Engineer: The target is the manganese transport regulator from Actinomycetes: MQAADIFMSDSRLVRENAVTQDYLKTIWSAEENGQAGIAVRLLASRVGVAVSTASEKVKRLVTEGLAFHEPYGKVTLTEQGRRRALEVVRRHRLLETYLHDALGFEWDEVHEEAEILEHAISDRLLNRIDERLGHPVRDPHGDPIPSADGSVELLAMVPLVEVIPGDRVCIARFSDSDAVCLRSIENKGLGLDDQVEVRQRGVNGELVLSVYPYKTRSGAEKKERRLELSAQEAALISVVGMLPQ

The starting design is a 94-residue minibinder: GLQAALEKLAEIHENHQVHKKNAEETAAIKIEAARERGDDDEAIRKILEEREELKQAATDFFVYRVGVLLRQVGAESPEDGEKLREFLAELLAQ

How does it sit on the target?

Analyst: All structures and outcomes here are computed predictions, not measurements. The binder lays two helices against a site made mostly of loops. On helix 1, E14, N15 and V18 meet the target around G34 to A36, while the binder's N22 and T26 hydrogen-bond to the target backbone in the V152 to L154 stretch. On helix 2, F61, Y64, R65 and V68 cover target residues between A156 and D167.

Engineer: Each step is compared with the baseline, the best design so far. What does the binder substitution R65->N do to predicted affinity?

Analyst: It lowers it sharply, so the start remains the baseline. R65, on helix 2, rests against the target's P159 and forms a salt bridge with its E162. Asparagine is shorter and neutral, and probably cannot fill either role. The variant has no reliable modelled placement, so its contacts are unknown.

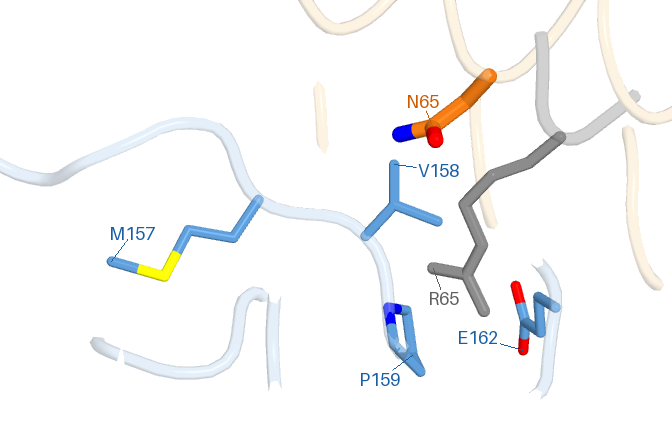
R65->N beside target M157, V158, P159 and E162, with the old side chain gray, the new one orange and target residues blue. Only one of the repeated predictions is pictured each time, with dashes for its possible hydrogen bonds; the description keeps to bonds found in a majority of the models.

Engineer: R65->A: keep or toss, binding-wise?

Analyst: Toss; predicted binding is far worse. Again the binder cannot be placed with confidence. A methyl group offers no charge to the target's E162 and little surface to its P159, which plausibly accounts for the loss.

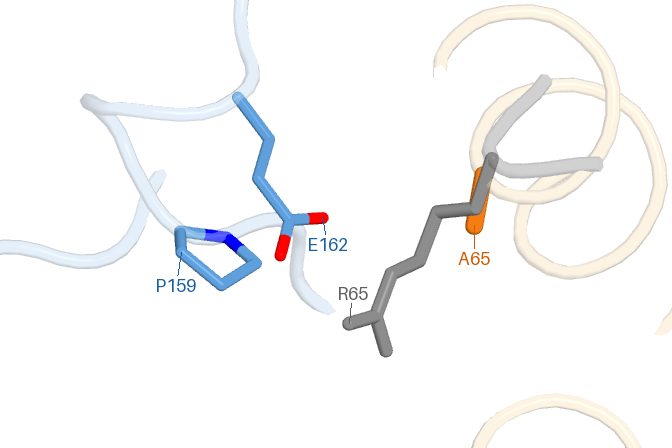
R65->A beside target P159 and E162.

Engineer: Does E50->R reduce predicted binding?

Analyst: No, it increases it, and R50 joins the baseline. On helix 2, E50 holds a negative charge near the target's E153. Arginine lies against that glutamate and forms a salt bridge with it, so the likely benefit is repulsion turned into attraction. The binder's K30 meanwhile moves its salt bridge from target E153 to D149.

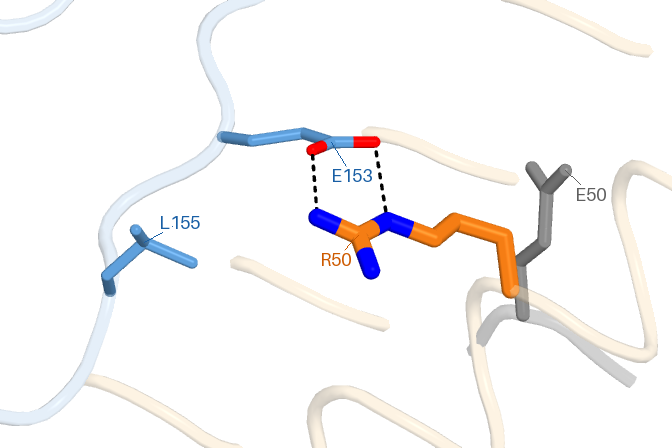
E50->R beside target E153 and L155.

Engineer: True or false: the Y64->F variant is predicted to bind less tightly than the baseline.

Analyst: True, by a large margin, so Y64 stays. This helix 2 tyrosine packs against target V158, I164 and D167, and hydrogen-bonds to D167 and the I164 backbone. Phenylalanine lacks only the hydroxyl, yet keeps no stable contact, which suggests that the hydrogen bonds hold the ring in place. The binder's R50 and R65 also lose their packing against target E153 and P159, respectively.

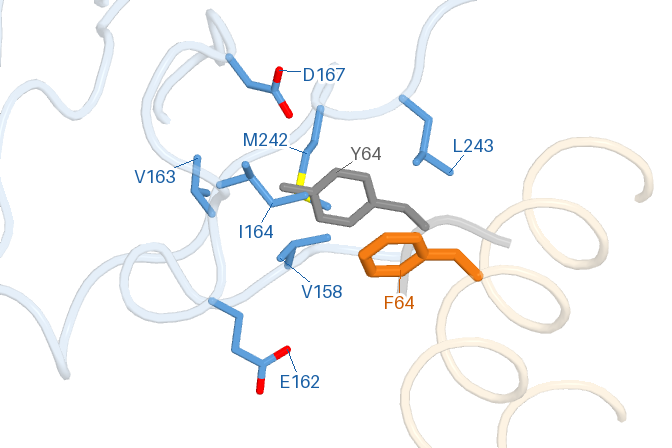
Y64->F beside target V158, I164, D167 and M242.

Engineer: What does H19->Y do to affinity?

Analyst: Nothing meaningful; predicted affinity holds steady, and H19 stays. On helix 1, histidine sits against target L154 and A156. Tyrosine does too, while also reaching the target's G34 and hydrogen-bonding to its E32 backbone. The binder's N15, V18 and F61 gain contacts as well, so a busier interface need not be a better one.

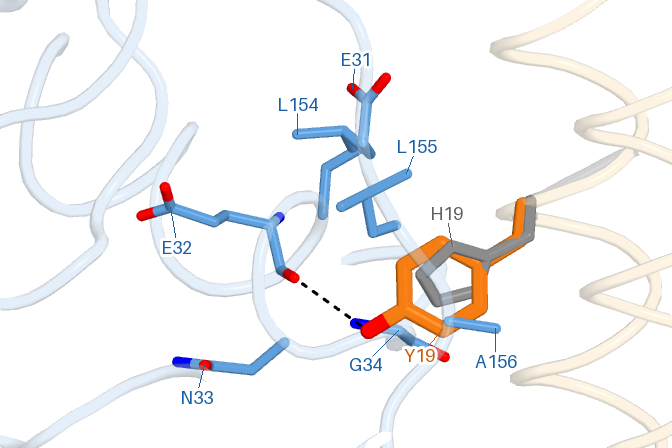
H19->Y beside target E32, G34, L154 and A156.

Engineer: Keep or toss H19->L?

Analyst: Either, as predicted binding is essentially unaffected; the baseline retains histidine. Leucine covers the same target residues, L154 and A156, though the binder's V18 and R65 lose some packing. Position 19 seems to accept quite different side chains that can cover this patch.

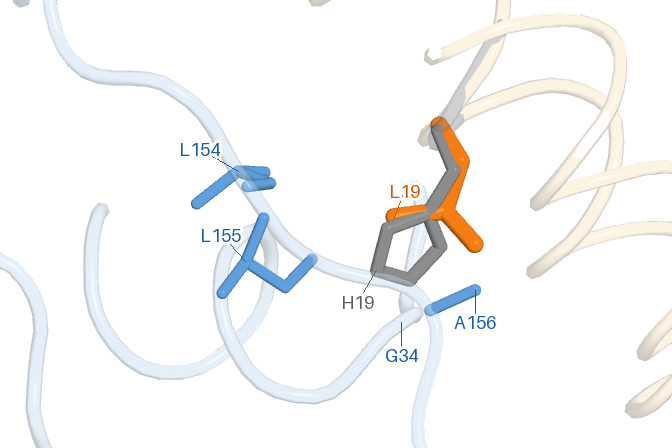
H19->L beside target G34, L154, L155 and A156.

Engineer: Does Y64->R reduce binding?

Analyst: Yes, it greatly reduces predicted binding, and it is dropped. Arginine might seem a natural partner for the target's D167, but it only grazes target V158. The tyrosine's hydrogen bonds disappear, and the binder's F61 and R65 lose packing nearby. A flexible, charged chain apparently cannot replace a rigid ring tipped with a hydroxyl.

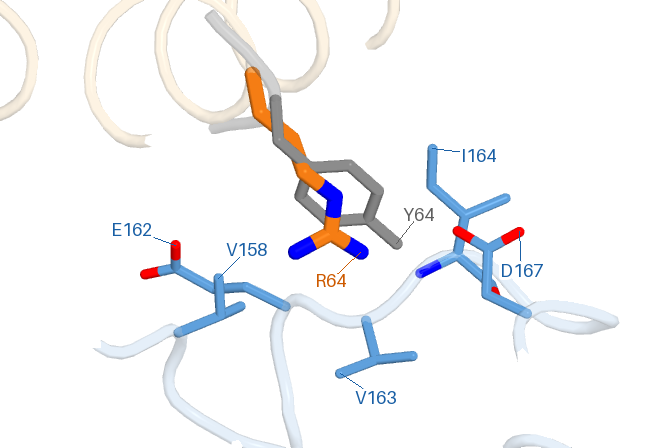
Y64->R beside target V158, I164 and D167.

Engineer: True or false: the A58->V variant is expected to bind less tightly than the baseline.

Analyst: True, its predicted binding is weaker, so A58 stays. At this helix 2 position, both residues only brush the target's A156, and with valine the binder's H19 loses its own contact there. The added bulk may disturb neighbouring packing while supplying little in return.

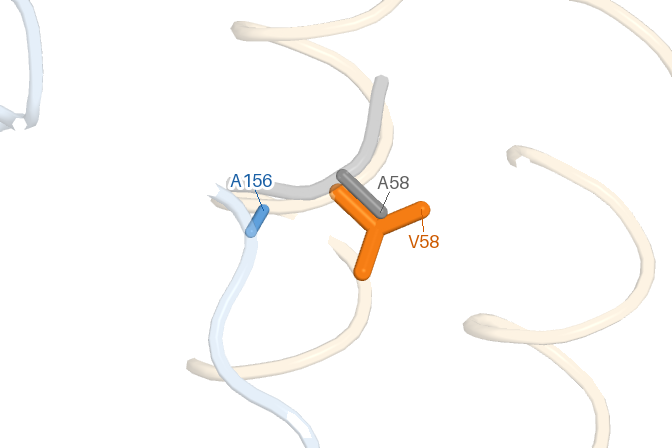
A58->V beside target A156.

Engineer: What does F61->Y do to predicted affinity?

Analyst: It raises it, and Y61 joins R50 in the baseline. The ring on helix 2 still lies across target A156, M157, V158 and V240, and there is now a hydrogen bond to the backbone of target G241. That bond, added with the packing intact, is a plausible source of the gain.

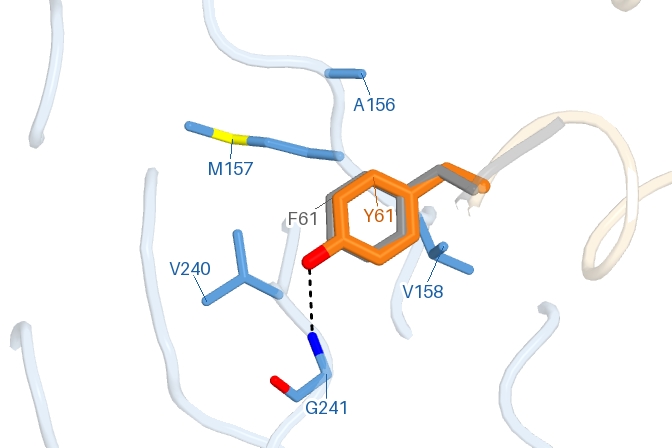
F61->Y beside target A156, M157, V158, V240 and G241.

Engineer: L54->F: keep or toss?

Analyst: Either; computed binding is about the same, and L54 remains. This helix 2 leucine leans on the target's E153, and phenylalanine extends along the target to L154 and L155. The binder's Y61 and Y64 pick up target M242, while its H19 loses target L155. The wider coverage brings no clear advantage.

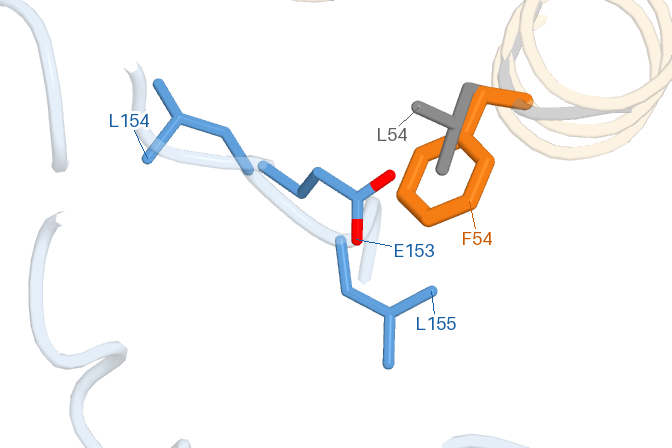
L54->F beside target E153, L154 and L155.

Engineer: Does R65->Y reduce binding?

Analyst: Yes, predicted binding falls steeply, so R65 stays. Tyrosine preserves the packing against target V158 and P159 and even hydrogen-bonds to E162, but the salt bridge is gone. Along helix 1, N15, V18 and K30 each lose a contact. A neutral hydrogen bond appears to be a poor replacement for the charge pair.

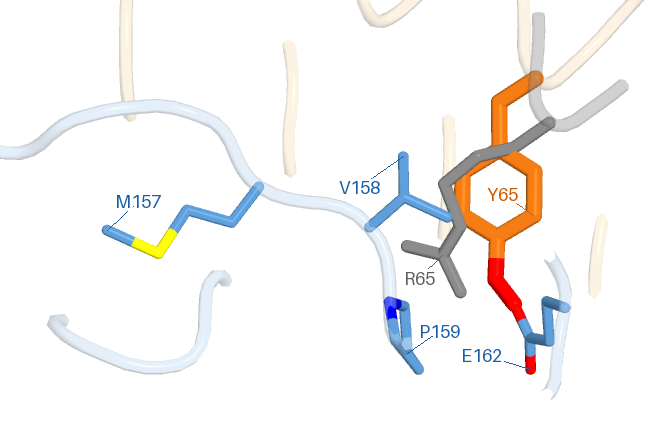
R65->Y beside target V158, P159 and E162.

Engineer: True or false: the Y61->V variant is predicted to bind less tightly than the baseline.

Analyst: False; it is predicted to bind more tightly, so the baseline now carries R50 and V61. Valine keeps the contacts with target A156, M157 and V158, but gives up V240 and the hydrogen bond to G241. The binder's V18 gains target A156's more distant neighbour at this site, A36, while its H19 loses target L155. These changes do not readily explain the improvement, but they show that the tyrosine's hydrogen bond is dispensable.

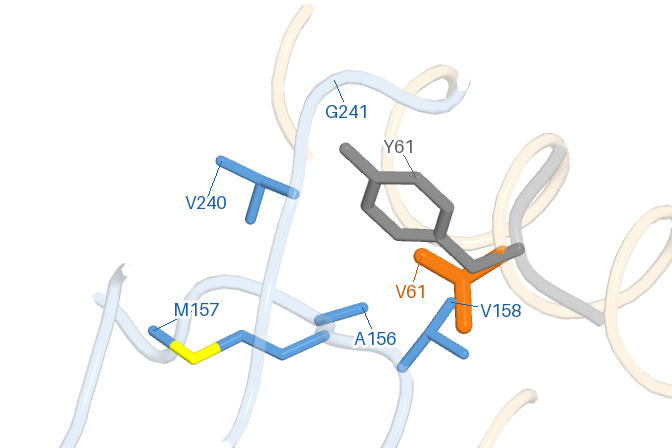
Y61->V beside target A156, M157, V158, V240 and G241.

Engineer: What does V61->L do to affinity?

Analyst: It lowers predicted affinity a great deal, and V61 stays. Leucine touches the same target residues, A156, M157 and V158. The binder's H19 trades packing against target A156 for a hydrogen bond to the target's L154 backbone. Size alone cannot be the reason, since the larger tyrosine is accepted here. Side-chain shape may matter, but the contacts leave the cause unclear.

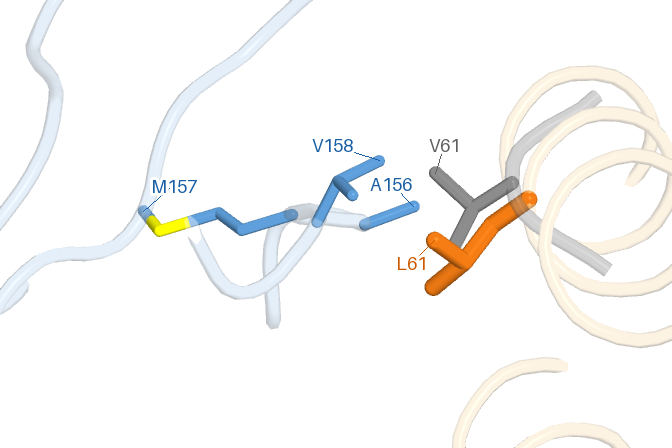
V61->L beside target A156, M157 and V158.

Engineer: E14->H: keep or toss, binding-wise?

Analyst: Either; predicted binding hardly changes, and the baseline keeps E14. On helix 1, glutamate rests against target Q35 and A36 and hydrogen-bonds to the A36 backbone. Histidine only skims that loop, and the binder's N15 and V18 lose contacts too. This part of the interface seems to tolerate some loosening.

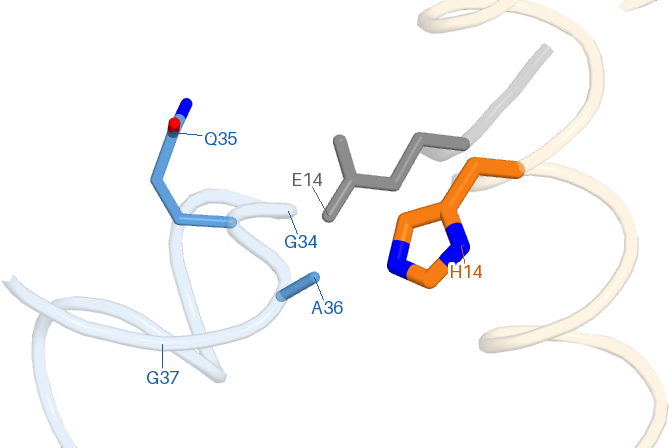
E14->H beside target G34, Q35 and A36.

Engineer: Does R65->F reduce binding?

Analyst: Yes, modelled binding is far weaker, and the substitution is dropped. Phenylalanine lies against target V158 and E162, no longer packs against P159, and offers the glutamate no opposite charge. The binder's E14 and N15 also lose hydrogen bonds to the target backbone. Asparagine, alanine, tyrosine and phenylalanine differ widely in size but are all neutral, which points to the missing salt bridge as their shared problem.

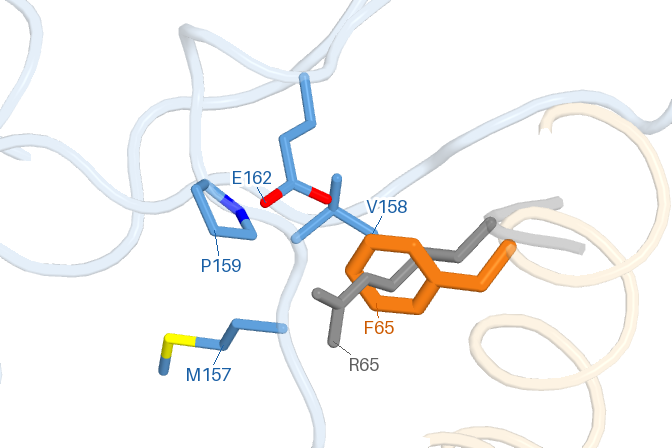
R65->F beside target V158, P159 and E162.

Engineer: True or false: the V18->N variant is expected to bind less tightly than the baseline.

Analyst: False; predicted binding is roughly equal, and V18 remains. This helix 1 valine nestles against target E31, G34, Q35 and A36. Asparagine exchanges that packing for a hydrogen bond to the target's G34 backbone. The binder's E14 and N15 lose contacts, and its E25 loses a salt bridge to target R82. The new bond may compensate, or those contacts may contribute little.

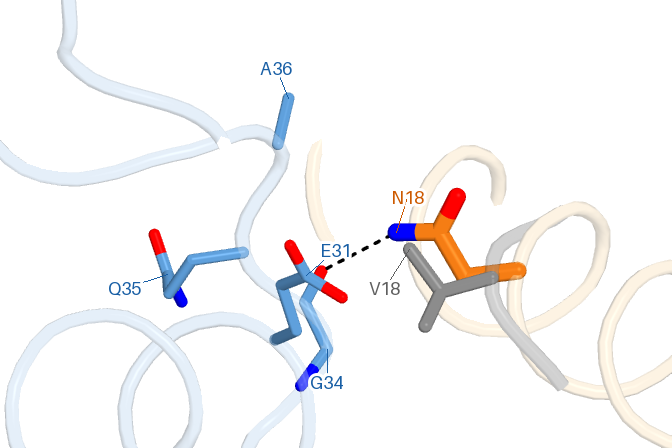
V18->N beside target E31, G34, Q35 and A36.

Engineer: What does A57->N do to affinity?

Analyst: Nothing meaningful; computed affinity holds, so A57 stays. From helix 2, alanine scarcely reaches target L155 and A156. Asparagine packs against the first and hydrogen-bonds to the backbone of the second. The cost of drawing a polar amide out of water may cancel the benefit.

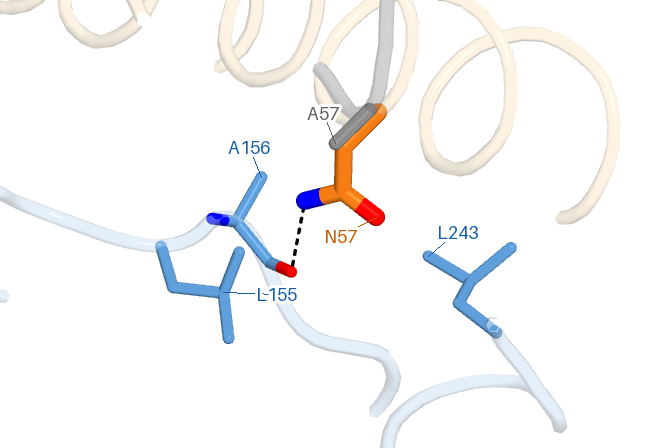
A57->N beside target L155, A156 and L243.

Engineer: K30->R: keep or toss?

Analyst: Either; predicted binding is about level, and K30 remains. On helix 1, lysine forms a salt bridge with the target's D149. Arginine pairs with target E153 instead, packing against it and hydrogen-bonding to target S151. It looks like an even trade of one acidic partner for another.

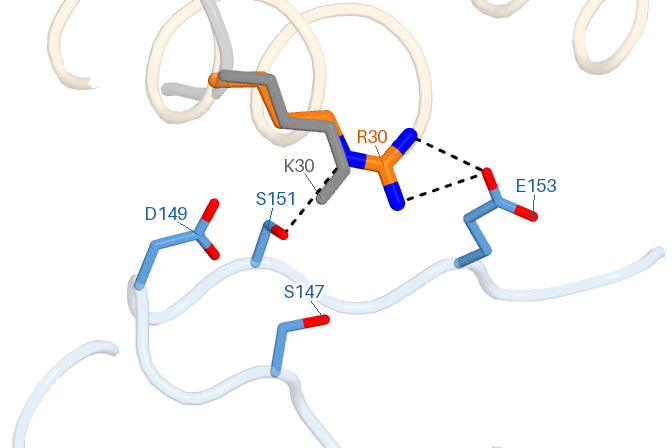
K30->R beside target D149, S151 and E153.

Engineer: Which design comes out best overall?

Analyst: The one carrying E50->R and F61->V relative to the start. It is predicted to bind far better than the starting design, and its interface is modelled with confidence.

Its sequence is: GLQAALEKLAEIHENHQVHKKNAEETAAIKIEAARERGDDDEAIRKILERREELKQAATDVFVYRVGVLLRQVGAESPEDGEKLREFLAELLAQ

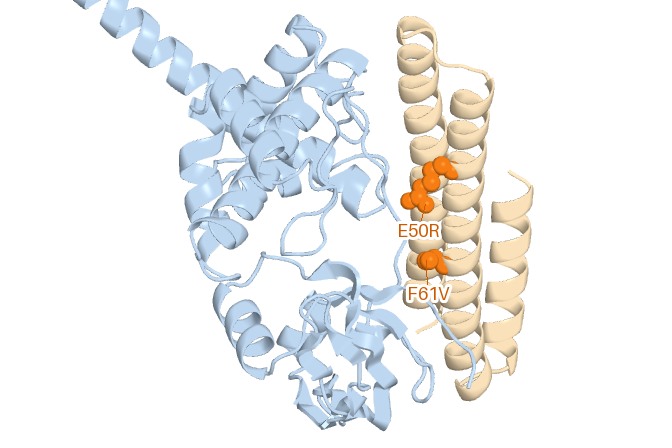
The whole final complex, with the target pale blue, the binder pale orange and the changed binder side chains, R50 and V61, as orange spheres.

Engineer: What does this target want from a binder?

Analyst: Among the positions varied, the predictions put most weight on helix 2. They favor tyrosine at binder position 64, with its ring packed against target V158 and I164 and with hydrogen bonds to target D167 and the I164 backbone. They favor arginine at binder positions 65 and 50, facing the target's E162 and E153, respectively. At binder position 61, against target A156 to V158, valine does best, and tyrosine outranks phenylalanine.

Binder positions 14, 18, 19, 30, 54 and 57 tolerate the substitutions tried, with no predicted gain even where contacts are added. The binder's N22 and T26 hydrogen-bond to the target backbone in both the starting and final designs, but no step tests their importance.

The predictions argue against a neutral residue at binder position 65, phenylalanine or arginine at 64, leucine at 61, valine at 58, and a negative charge at 50 facing the target's E153.